Refining an antibody against glutamate–cysteine ligase

The target is a sequence from the glutamate–cysteine ligase of Eubacteriales, possibly a single domain. The site centres on a helix and its flanking loops, and extends to nearby strands and the chain's last residue.

Target sequence: MIEYENYGKLESLAELENAIEMGLDIEFLLYDTRYNISWRDNKPFICECPEGVAKFFDTSELLLQRYEVGDNPLKSLWGDMKILSM

Starting antibody Fv: VH: QVQLQESGPGLVKPSETLSVTCTVSGGSVSSKYTTWGWIRQPPGKGLEWIGSIFTNGNTYYNPSLKSRVTISVDTSKNQFSLKLSSVTAADTAVYYCARNTLRFTHFGIISIGIYFDHWGQGTLVTVSS VL: DIQMTQSPSTLSASVGDSVTITCRASQSISNYLAWYQQKPGKAPKLLIYKASTLESGVPSRFSGSGSGTEFTLTISSLQPDDFATYYCQQADPRSPTFGQGTKLEIK

Here is the predicted structure of the unmutated complex.
């Protein structure tokens, strides 16, 4: 895990997709809530940290398309993510 | 310093299974931020990616080979392996193992993708009766 | 699969020349591109990643440029050690693909 004094920013949706597909353990802030994206039993999941329930998806594409923050899919919010670690 | 060394059978008969093993030294096959790959090169021809395995166990395979390929890791021996079933003469090639490692700055991720930064020396596998 | 096409297939040049090799992707790959050098009987060596970033230990006479679908590798002031085959590779972790190679031969 790499810890930052400043938050990292994604360059593109493809960078996020690739990071998930490469199996990274991604922690980020989105609108003052902390999230974790990772893998368990060969399925990607997302949870709100530290005590949120993990939500599992069959693919990273489905995770990004179907997990919503507010009324927006995570896929559309990648630019607002502040990466804490990967 | 990480070093990779392939070990293979040299000769395999048609219809049998080709098996090649990569031994990792100077580092761990379970190292974080690392992807292990297999690439082959038929004599006198170009490079063809076969497949990769990530530290979380996810594997991806070249679609043209996917039905015949398995990549696995043996952490106790610090090795990862390739099996290619039902071989023909078209599978004759030098087989390389290779490593990709992620690159970061303290401000964020600067390199998310597969860039094979270390390679074994390669081992020739010939498919012939 | 994303197809990578290199040009030219073979290039003849003299020591001291500057040369450019082109790589084209069948769809946009942003800057997710690598260049490799391979000498006969040896494994490929990573030269450039992320289209333009030099791998540690690679001489500065090697440079890469491009984004989207068109990329170039430039080698300035060719040395005898630079006569080799060069491959581009798009870097998608789900299915990276290589170009067919460009053989750089001594004139």
């Amino acid at each position: 895990m790499i810890e930052y004094e400043n938050y990292g920013k994604l360059e593109s949706l493809a960078e996020l997709e690739n990071a998930i597909e490469m199996g990274l353990d991604i922690e980020f802030l989105l609108y003052d809530t902390r999230y974790n994206i990772s893998w368990r039993d060969n399925k990607p999941f997302i949870c709100e940290c530290p005590e949120g329930v993990a939500k599992f998806f069959d693919t990273s594409e489905l995770l990004l398309q179907r997990y919503e923050v507010g009324d927006n899919p995570l896929k559309s919010l990648w630019g607002d993510m502040k990466i804490l670690s990967m | 310093q990480v070093q990779l060394q392939e070990s293979g059978p040299g000769l395999v008969k048609p219809s049998e299974t080709l098996s090649v093993t990569c031994t990792v030294s100077g580092g761990s096959v379970s190292s974080k931020y690392t992807t292990w790959g297999w690439i082959r090169q038929p004599p006198g021809k170009g490079l063809e990616w076969i497949g990769s395995i990530f530290t979380n166990g996810n594997t991806y395979y070249n679609p043209s080979l996917k039905s015949r390929v398995t990549i696995s890791v043996d952490t106790s021996k610090n090795q990862f392996s390739l099996k290619l079933s039902s071989v023909t003469a078209a599978d004759t090639a030098v087989y390389y193992c290779a490593r990709n490692t992620l690159r970061f700055t303290h401000f964020g991720i600067i390199s998310i993708g597969i860039y094979f930064d270390h390679w074994g020396q390669g081992t020739l596998v010939t498919v012939s009766s | 699969d994303i197809q990578m096409t290199q040009s030219p297939s073979t290039l003849s040049a003299s020591v001291g020349d500057s040369v450019t090799i082109t790589c084209r992707a069948s769809q946009s790959i942003s800057n997710y591109l690598a260049w490799y050098q391979q000498k006969p009987g040896k494994a490929p060596k990573l030269l450039i990643y992320k289209a333009s970033t030099l791998e540690s230990g690679v001489p500065s006479r090697f440079s890469g440029s491009g984004s989207g679908t068109e990329f170039t590798l430039t080698i300035s002031s060719l040395q005898p050690d630079d006569f080799a085959t060069y491959y581009c590779q798009q870097a998608d972790p789900r299915s990276p693909t290589f170009g067919q190679g460009t053989k750089l031969e001594i004139k």

All structures and outcomes here come from computation rather than experiment. H: and L: mark the antibody's heavy and light chains, each numbered sequentially, and unprefixed residues belong to the target. Each trial edits the best design so far, called the reference.

Problem 1. H:p.Phe54Lys replaces a ring resting on Met22, and L:p.Pro93Leu a proline lying against Asn18, Glu21 and Met22. How does the variant fare?

Solution. Predicted binding is far weaker, and no reliable pose emerges. A charge beside nonpolar Met22 may be costly, as may leucine's bulk.

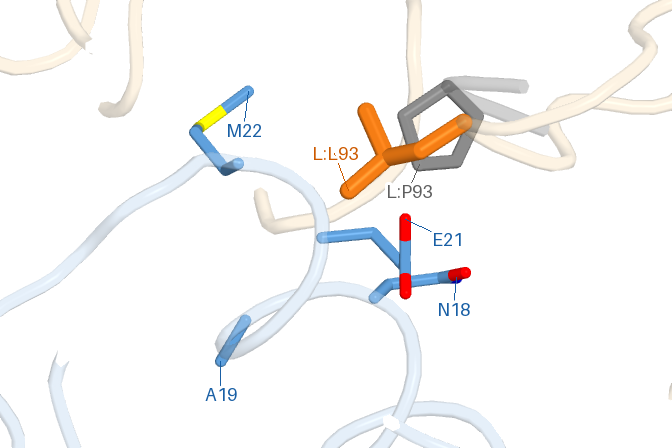
L:p.Pro93Leu is shown with the old side chain gray, the new one orange, and target residues Asn18, Ala19, Glu21 and Met22 blue. These views use one predicted model apiece and draw its polar contacts as dashes; the text follows the consensus of the predictions, so the two can differ.

Problem 2. H:Tyr33 contacts Leu24 and Met86 and hydrogen-bonds to the Met86 backbone, while L:Pro93 sits against the helix. What follows from H:p.Tyr33Phe with L:p.Pro93Asp?

Solution. The pair comes out far behind in the prediction, its placement uncertain. Aspartate near Glu21 plausibly causes repulsion, though the edits are not separated.

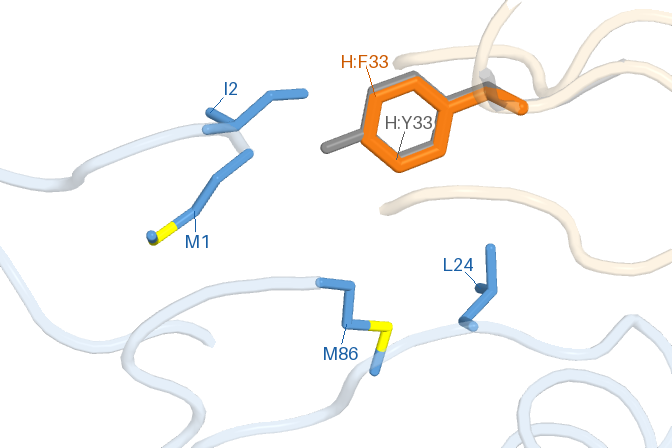
H:p.Tyr33Phe is overlaid on the reference pose near Leu24 and Met86.

Problem 3. H:p.Tyr33Ser removes that ring from Leu24 and Met86, and L:p.Ser30Glu lengthens a residue with no lasting contact. Which way does the prediction move?

Solution. The variant comes out ahead and becomes the reference. H:Ser33 only grazes the target, but L:Glu30 hydrogen-bonds to Ser12, probably thanks to its longer reach. L:Tyr32 also bonds to Ser12, L:Lys50 gains a salt bridge with Glu15, and H:Leu102 trades Met22 for Met86.

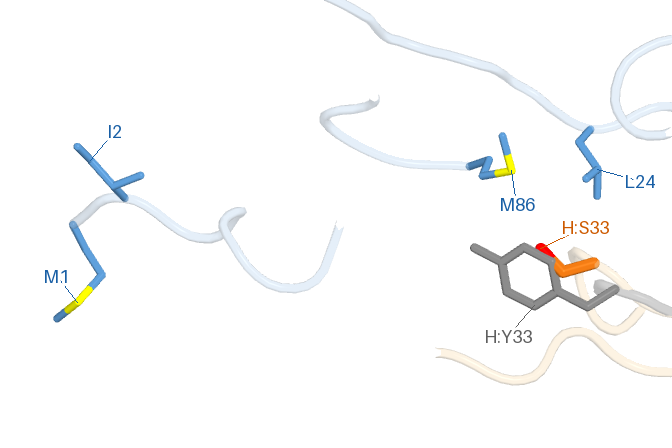
H:p.Tyr33Ser appears beside Met1, Ile2, Leu24 and Met86.

Problem 4. H:Phe54 now touches Glu21 and Met22, and H:Ile112 lies along Glu15, Asn18 and Ala19. What do H:p.Phe54Ile and H:p.Ile112Val do?

Solution. Predicted binding is stronger, and both are kept. H:Ile54 holds Met22, while H:Val112 adds Met22 to its position's contacts. Staying nonpolar likely lets both fit the helix.

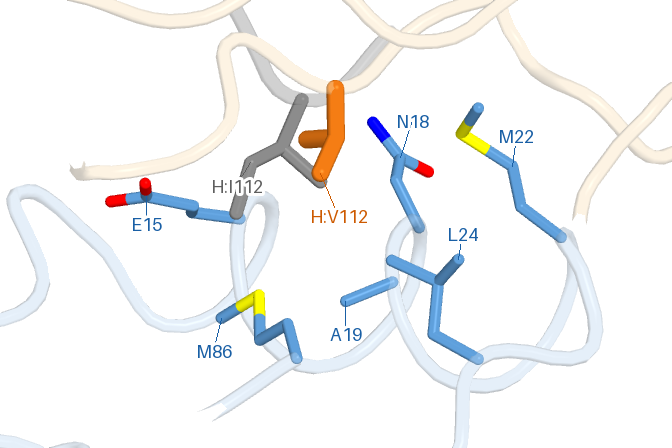
H:p.Ile112Val is drawn with Glu15, Asn18, Ala19 and Met22.

Problem 5. H:Gly57 brushes Asn42, and H:Tyr60 hydrogen-bonds to the side chain and backbone of Glu21. How do H:p.Gly57Ser and H:p.Tyr60Glu compare?

Solution. They fall far behind in the prediction. H:Ser57 finds no stable partner, and H:Glu60 places negative charge beside Glu21, the likely penalty.

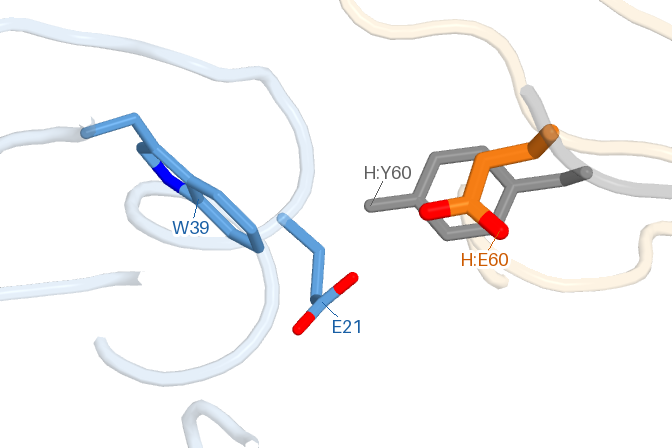
H:p.Tyr60Glu is shown near Glu21 and Trp39.

Problem 6. H:p.Ile54Phe returns a ring to the Met22 contact, and H:p.Tyr60Asn shortens the partner of Glu21. What is the result?

Solution. This design comes out ahead in the prediction and is the new reference. H:Phe54 rests on Met22, H:Asn60 hydrogen-bonds to Glu21, and the H:Val112 backbone gains a bond to Asn18. A neutral amide presumably suits the carboxylate because it donates a hydrogen bond without repulsion.

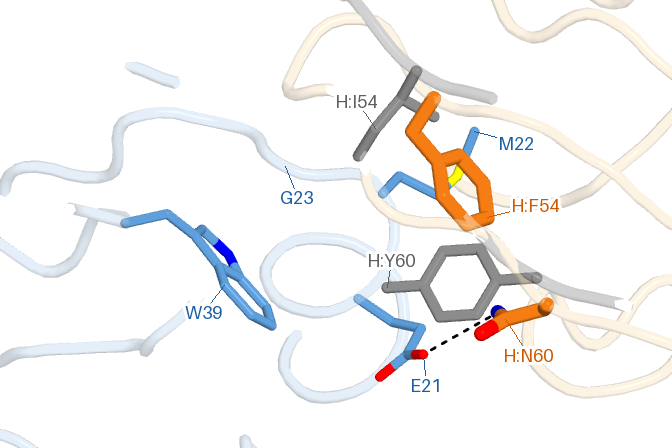
H:p.Ile54Phe and H:p.Tyr60Asn appear with Glu21, Met22, Gly23 and Trp39.

Problem 7. H:Leu102 contacts Met22 and Leu24, and L:Glu30 bonds to Ser12. What happens with H:p.Leu102Ile and L:p.Glu30Lys?

Solution. Predicted binding is weaker, despite new contacts elsewhere. H:Ile102 touches Met86 instead, and L:Lys30 merely skims Ala14. Losing either the Ser12 bond or the leucine's packing could be responsible.

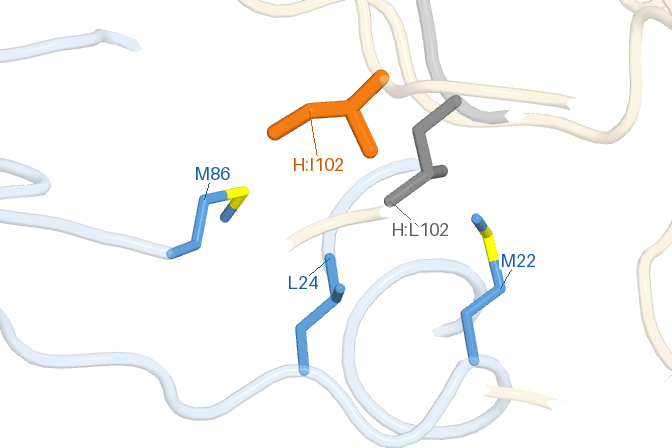
H:p.Leu102Ile is drawn beside Met22, Leu24 and Met86.

Problem 8. H:Asn56 lightly touches Gly23 and Trp39, and H:Asn58 leans on Trp39. Where do H:p.Asn56Asp and H:p.Asn58Lys leave the design?

Solution. It comes out behind in the prediction. H:Asp56 still grazes Trp39, while H:Lys58 keeps Trp39 and adds a salt bridge and hydrogen bond with Glu21. These contacts do not explain the decline.

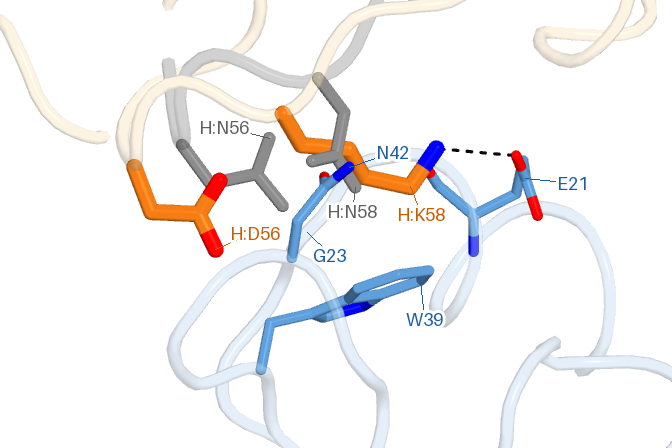
H:p.Asn56Asp and H:p.Asn58Lys are shown with Glu21, Gly23, Trp39 and Asn42.

Problem 9. H:Gly113 just reaches Met22, and L:Arg94 lies against Glu21. What comes of H:p.Gly113Val with L:p.Arg94Ser?

Solution. Predicted binding is much weaker. The antibody shifts, H:Val113 grazes Asn18, L:Ser94 makes no lasting contact, and the H:Asn60 and L:Glu30 hydrogen bonds disappear. The loop may need glycine's small size or flexibility, though losing arginine could also matter.

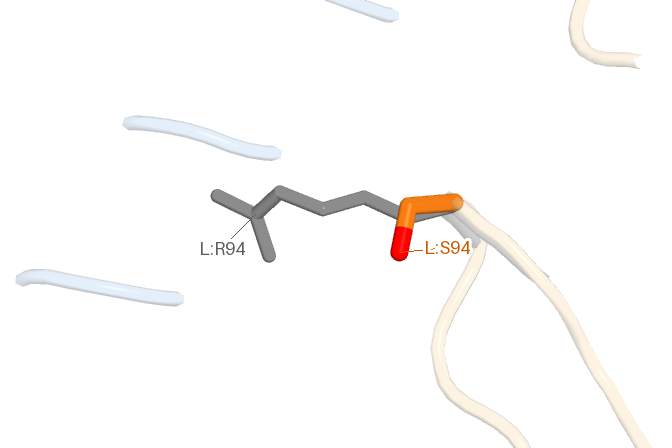
L:p.Arg94Ser is shown with the reference laid onto the variant's pose and no target residue close enough to draw.

Problem 10. H:p.Phe54Arg changes the ring on Met22, and L:p.Arg94Tyr the arginine against Glu21. How does this pair rank?

Solution. It lands far behind in the prediction, without a dependable pose. Charge at H:54 again seems ill suited to methionine, and tyrosine removes a positive charge from beside an acidic surface.

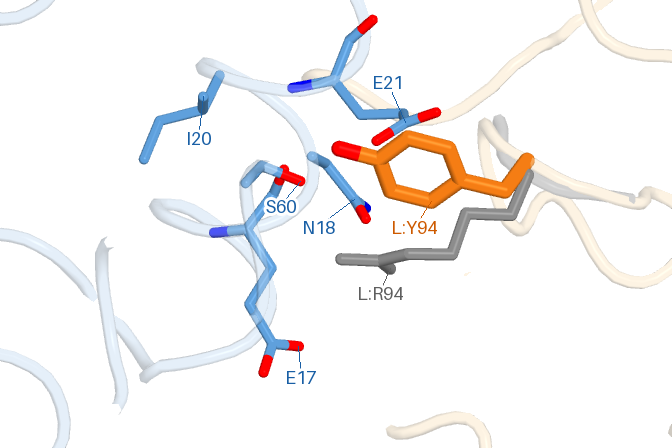
L:p.Arg94Tyr is overlaid on the reference pose near Glu17, Asn18 and Glu21.

Problem 11. H:Val112 contacts Glu15, Asn18 and Ala19, while L:Tyr32 skims Ser12, Ala14, Glu15 and Asn18. What do H:p.Val112Ile and L:p.Tyr32Phe bring?

Solution. Predicted binding is stronger, so both enter the reference. H:Ile112 also reaches Met86, and L:Phe32 settles on Ala14 and Glu15. Met86 additionally gains packing from H:Leu102 and a bond from H:Ser33 to its backbone. Closer nonpolar packing is a plausible cause, with neither edit isolated.

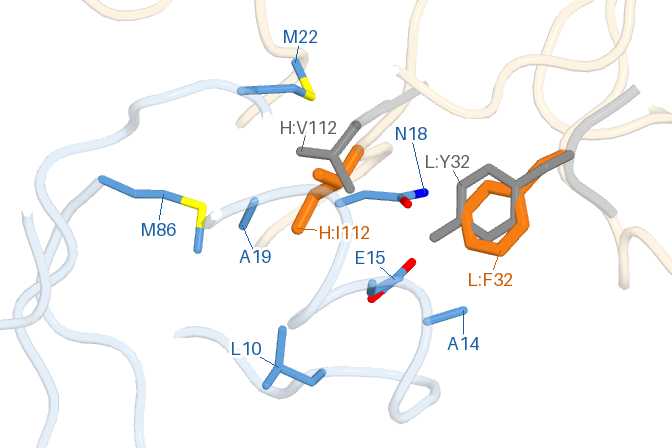
H:p.Val112Ile and L:p.Tyr32Phe appear with Ala14, Glu15, Asn18, Ala19 and Met86.

Problem 12. H:Asn58 rests on Trp39, and H:Gly113 brushes Asn18 and Met22. How do H:p.Asn58Asp and H:p.Gly113Thr fare?

Solution. They come out far behind in the prediction, and the antibody cannot be placed reliably. Threonine may crowd the loop, and aspartate may be unwelcome near an acidic site.

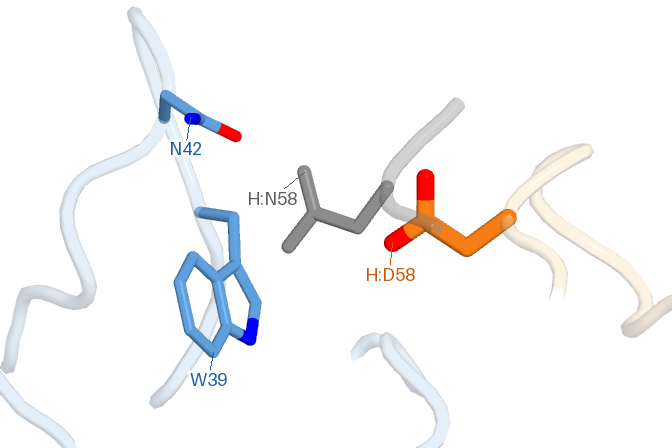
H:p.Asn58Asp is drawn near Trp39 and Asn42.

Problem 13. H:p.Asn58Tyr and H:p.Gly113Leu enlarge the same residues, facing Trp39 and the helix respectively. What is the effect?

Solution. Predicted binding is far weaker, with no trustworthy pose. A third replacement of H:Gly113 strengthens the suspicion that space there is tight, although each came with another edit.

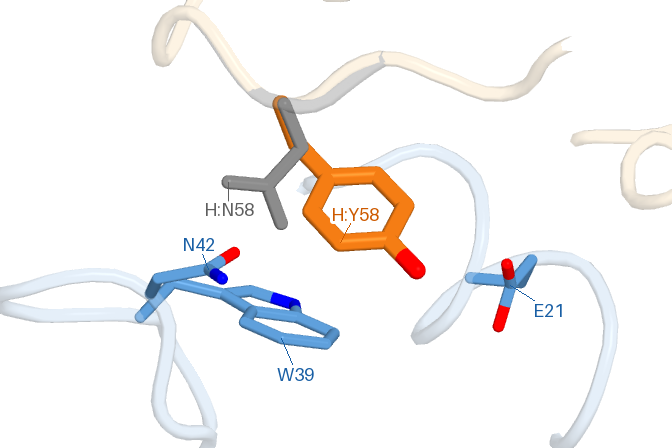
H:p.Asn58Tyr is overlaid on the reference pose beside Glu21, Trp39 and Asn42.

Problem 14. H:p.Phe54Asp alters the Met22 contact, and H:p.Asn58Ser the Trp39 contact. What does the prediction say?

Solution. The variant comes out far behind, its pose unresolved. Like lysine and arginine, aspartate is probably hard to bury against methionine.

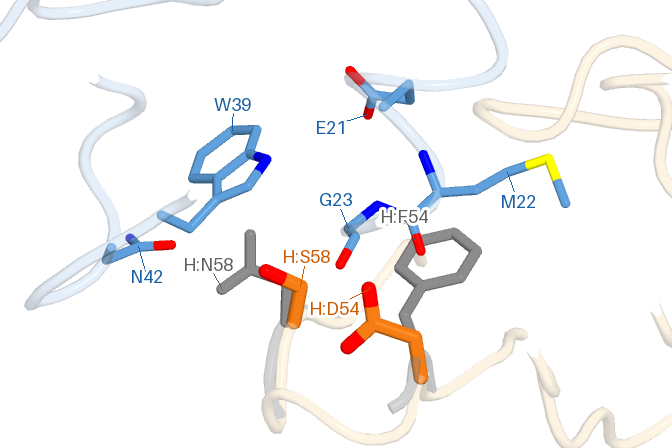
H:p.Phe54Asp and H:p.Asn58Ser are overlaid on the reference pose near Glu21, Met22 and Trp39.

Problem 15. H:Phe54 and L:Pro93 share Met22, and the proline also touches Asn18 and Glu21. What follows from H:p.Phe54Ile with L:p.Pro93Ser?

Solution. Predicted binding is much weaker. L:Ser93 hydrogen-bonds with Asn18 and retains Met22, but H:Ile54 scarcely reaches the target and H:Asn60 loses its bond to Glu21. Since isoleucine is tolerated in trial 4, losing the rigid proline is the likelier cause.

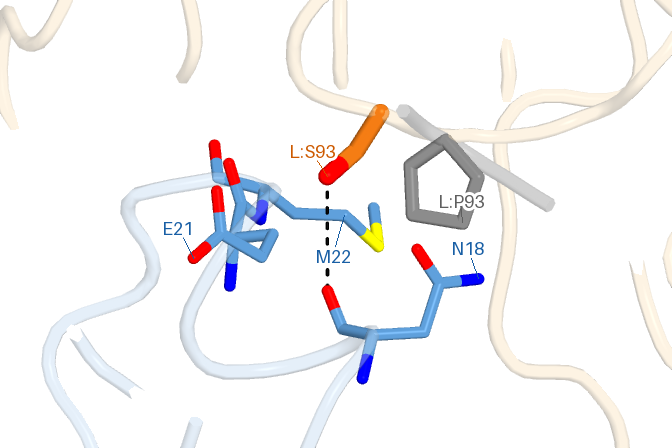
L:p.Pro93Ser is shown beside Asn18, Glu21 and Met22.

Problem 16. H:Thr35 grazes Met22, and H:Ile114 presses against it. How does H:p.Thr35Leu with H:p.Ile114Val turn out?

Solution. The pair ends far behind in the prediction. H:Leu35 meets Met22 as H:Val114 lets go, the H:Asn60 bond disappears, and H:Leu102 and H:Ile109 leave Met86. Redistributing bulk around Met22 apparently disturbs the wider fit.

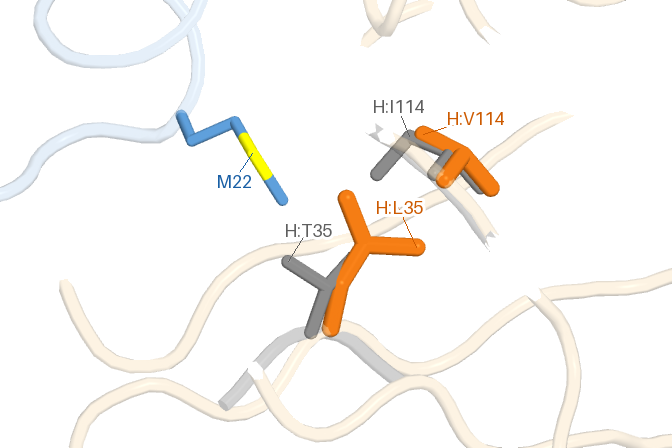
H:p.Thr35Leu and H:p.Ile114Val are drawn with Met22.

The best design overall is that of trial 11, with a confidently modelled interface and far stronger predicted binding than the start. It carries H:p.Tyr33Ser, H:p.Tyr60Asn, L:p.Ser30Glu and L:p.Tyr32Phe, the edits of trial 4 having been reversed.

Final design: VH: QVQLQESGPGLVKPSETLSVTCTVSGGSVSSKSTTWGWIRQPPGKGLEWIGSIFTNGNTNYNPSLKSRVTISVDTSKNQFSLKLSSVTAADTAVYYCARNTLRFTHFGIISIGIYFDHWGQGTLVTVSS VL: DIQMTQSPSTLSASVGDSVTITCRASQSIENFLAWYQQKPGKAPKLLIYKASTLESGVPSRFSGSGSGTEFTLTISSLQPDDFATYYCQQADPRSPTFGQGTKLEIK

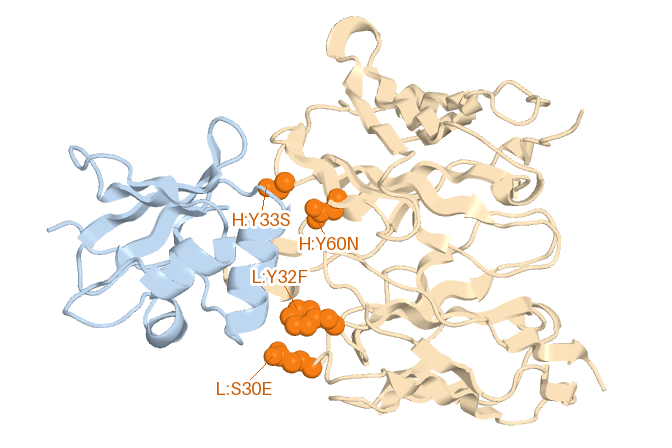
The final complex shows the target in pale blue, the antibody in pale orange, and side chains that differ from the start as orange spheres.

Because every trial pairs two edits, preferences at single positions are inferences. The predictions favor nonpolar cover for Met22 from H:Phe54, H:Ile114 and L:Pro93, and aliphatic side chains around Met86 from H:Leu102, H:Ile109 and H:Ile112, with the last of these and L:Phe32 lying along the helix. Around this core they favor polar partners: a neutral donor at H:60 for Glu21, glutamate at L:30 for Ser12, serine at H:33 for the Met86 backbone, and asparagine at H:58 against Trp39. Positive charges at L:50 and L:94 pair with Glu11 and Glu61 respectively. The predictions disfavor charge at H:54, acids beside Glu21, moving bulk from H:114 to H:35, and replacing L:Pro93, L:Arg94 or H:Gly113.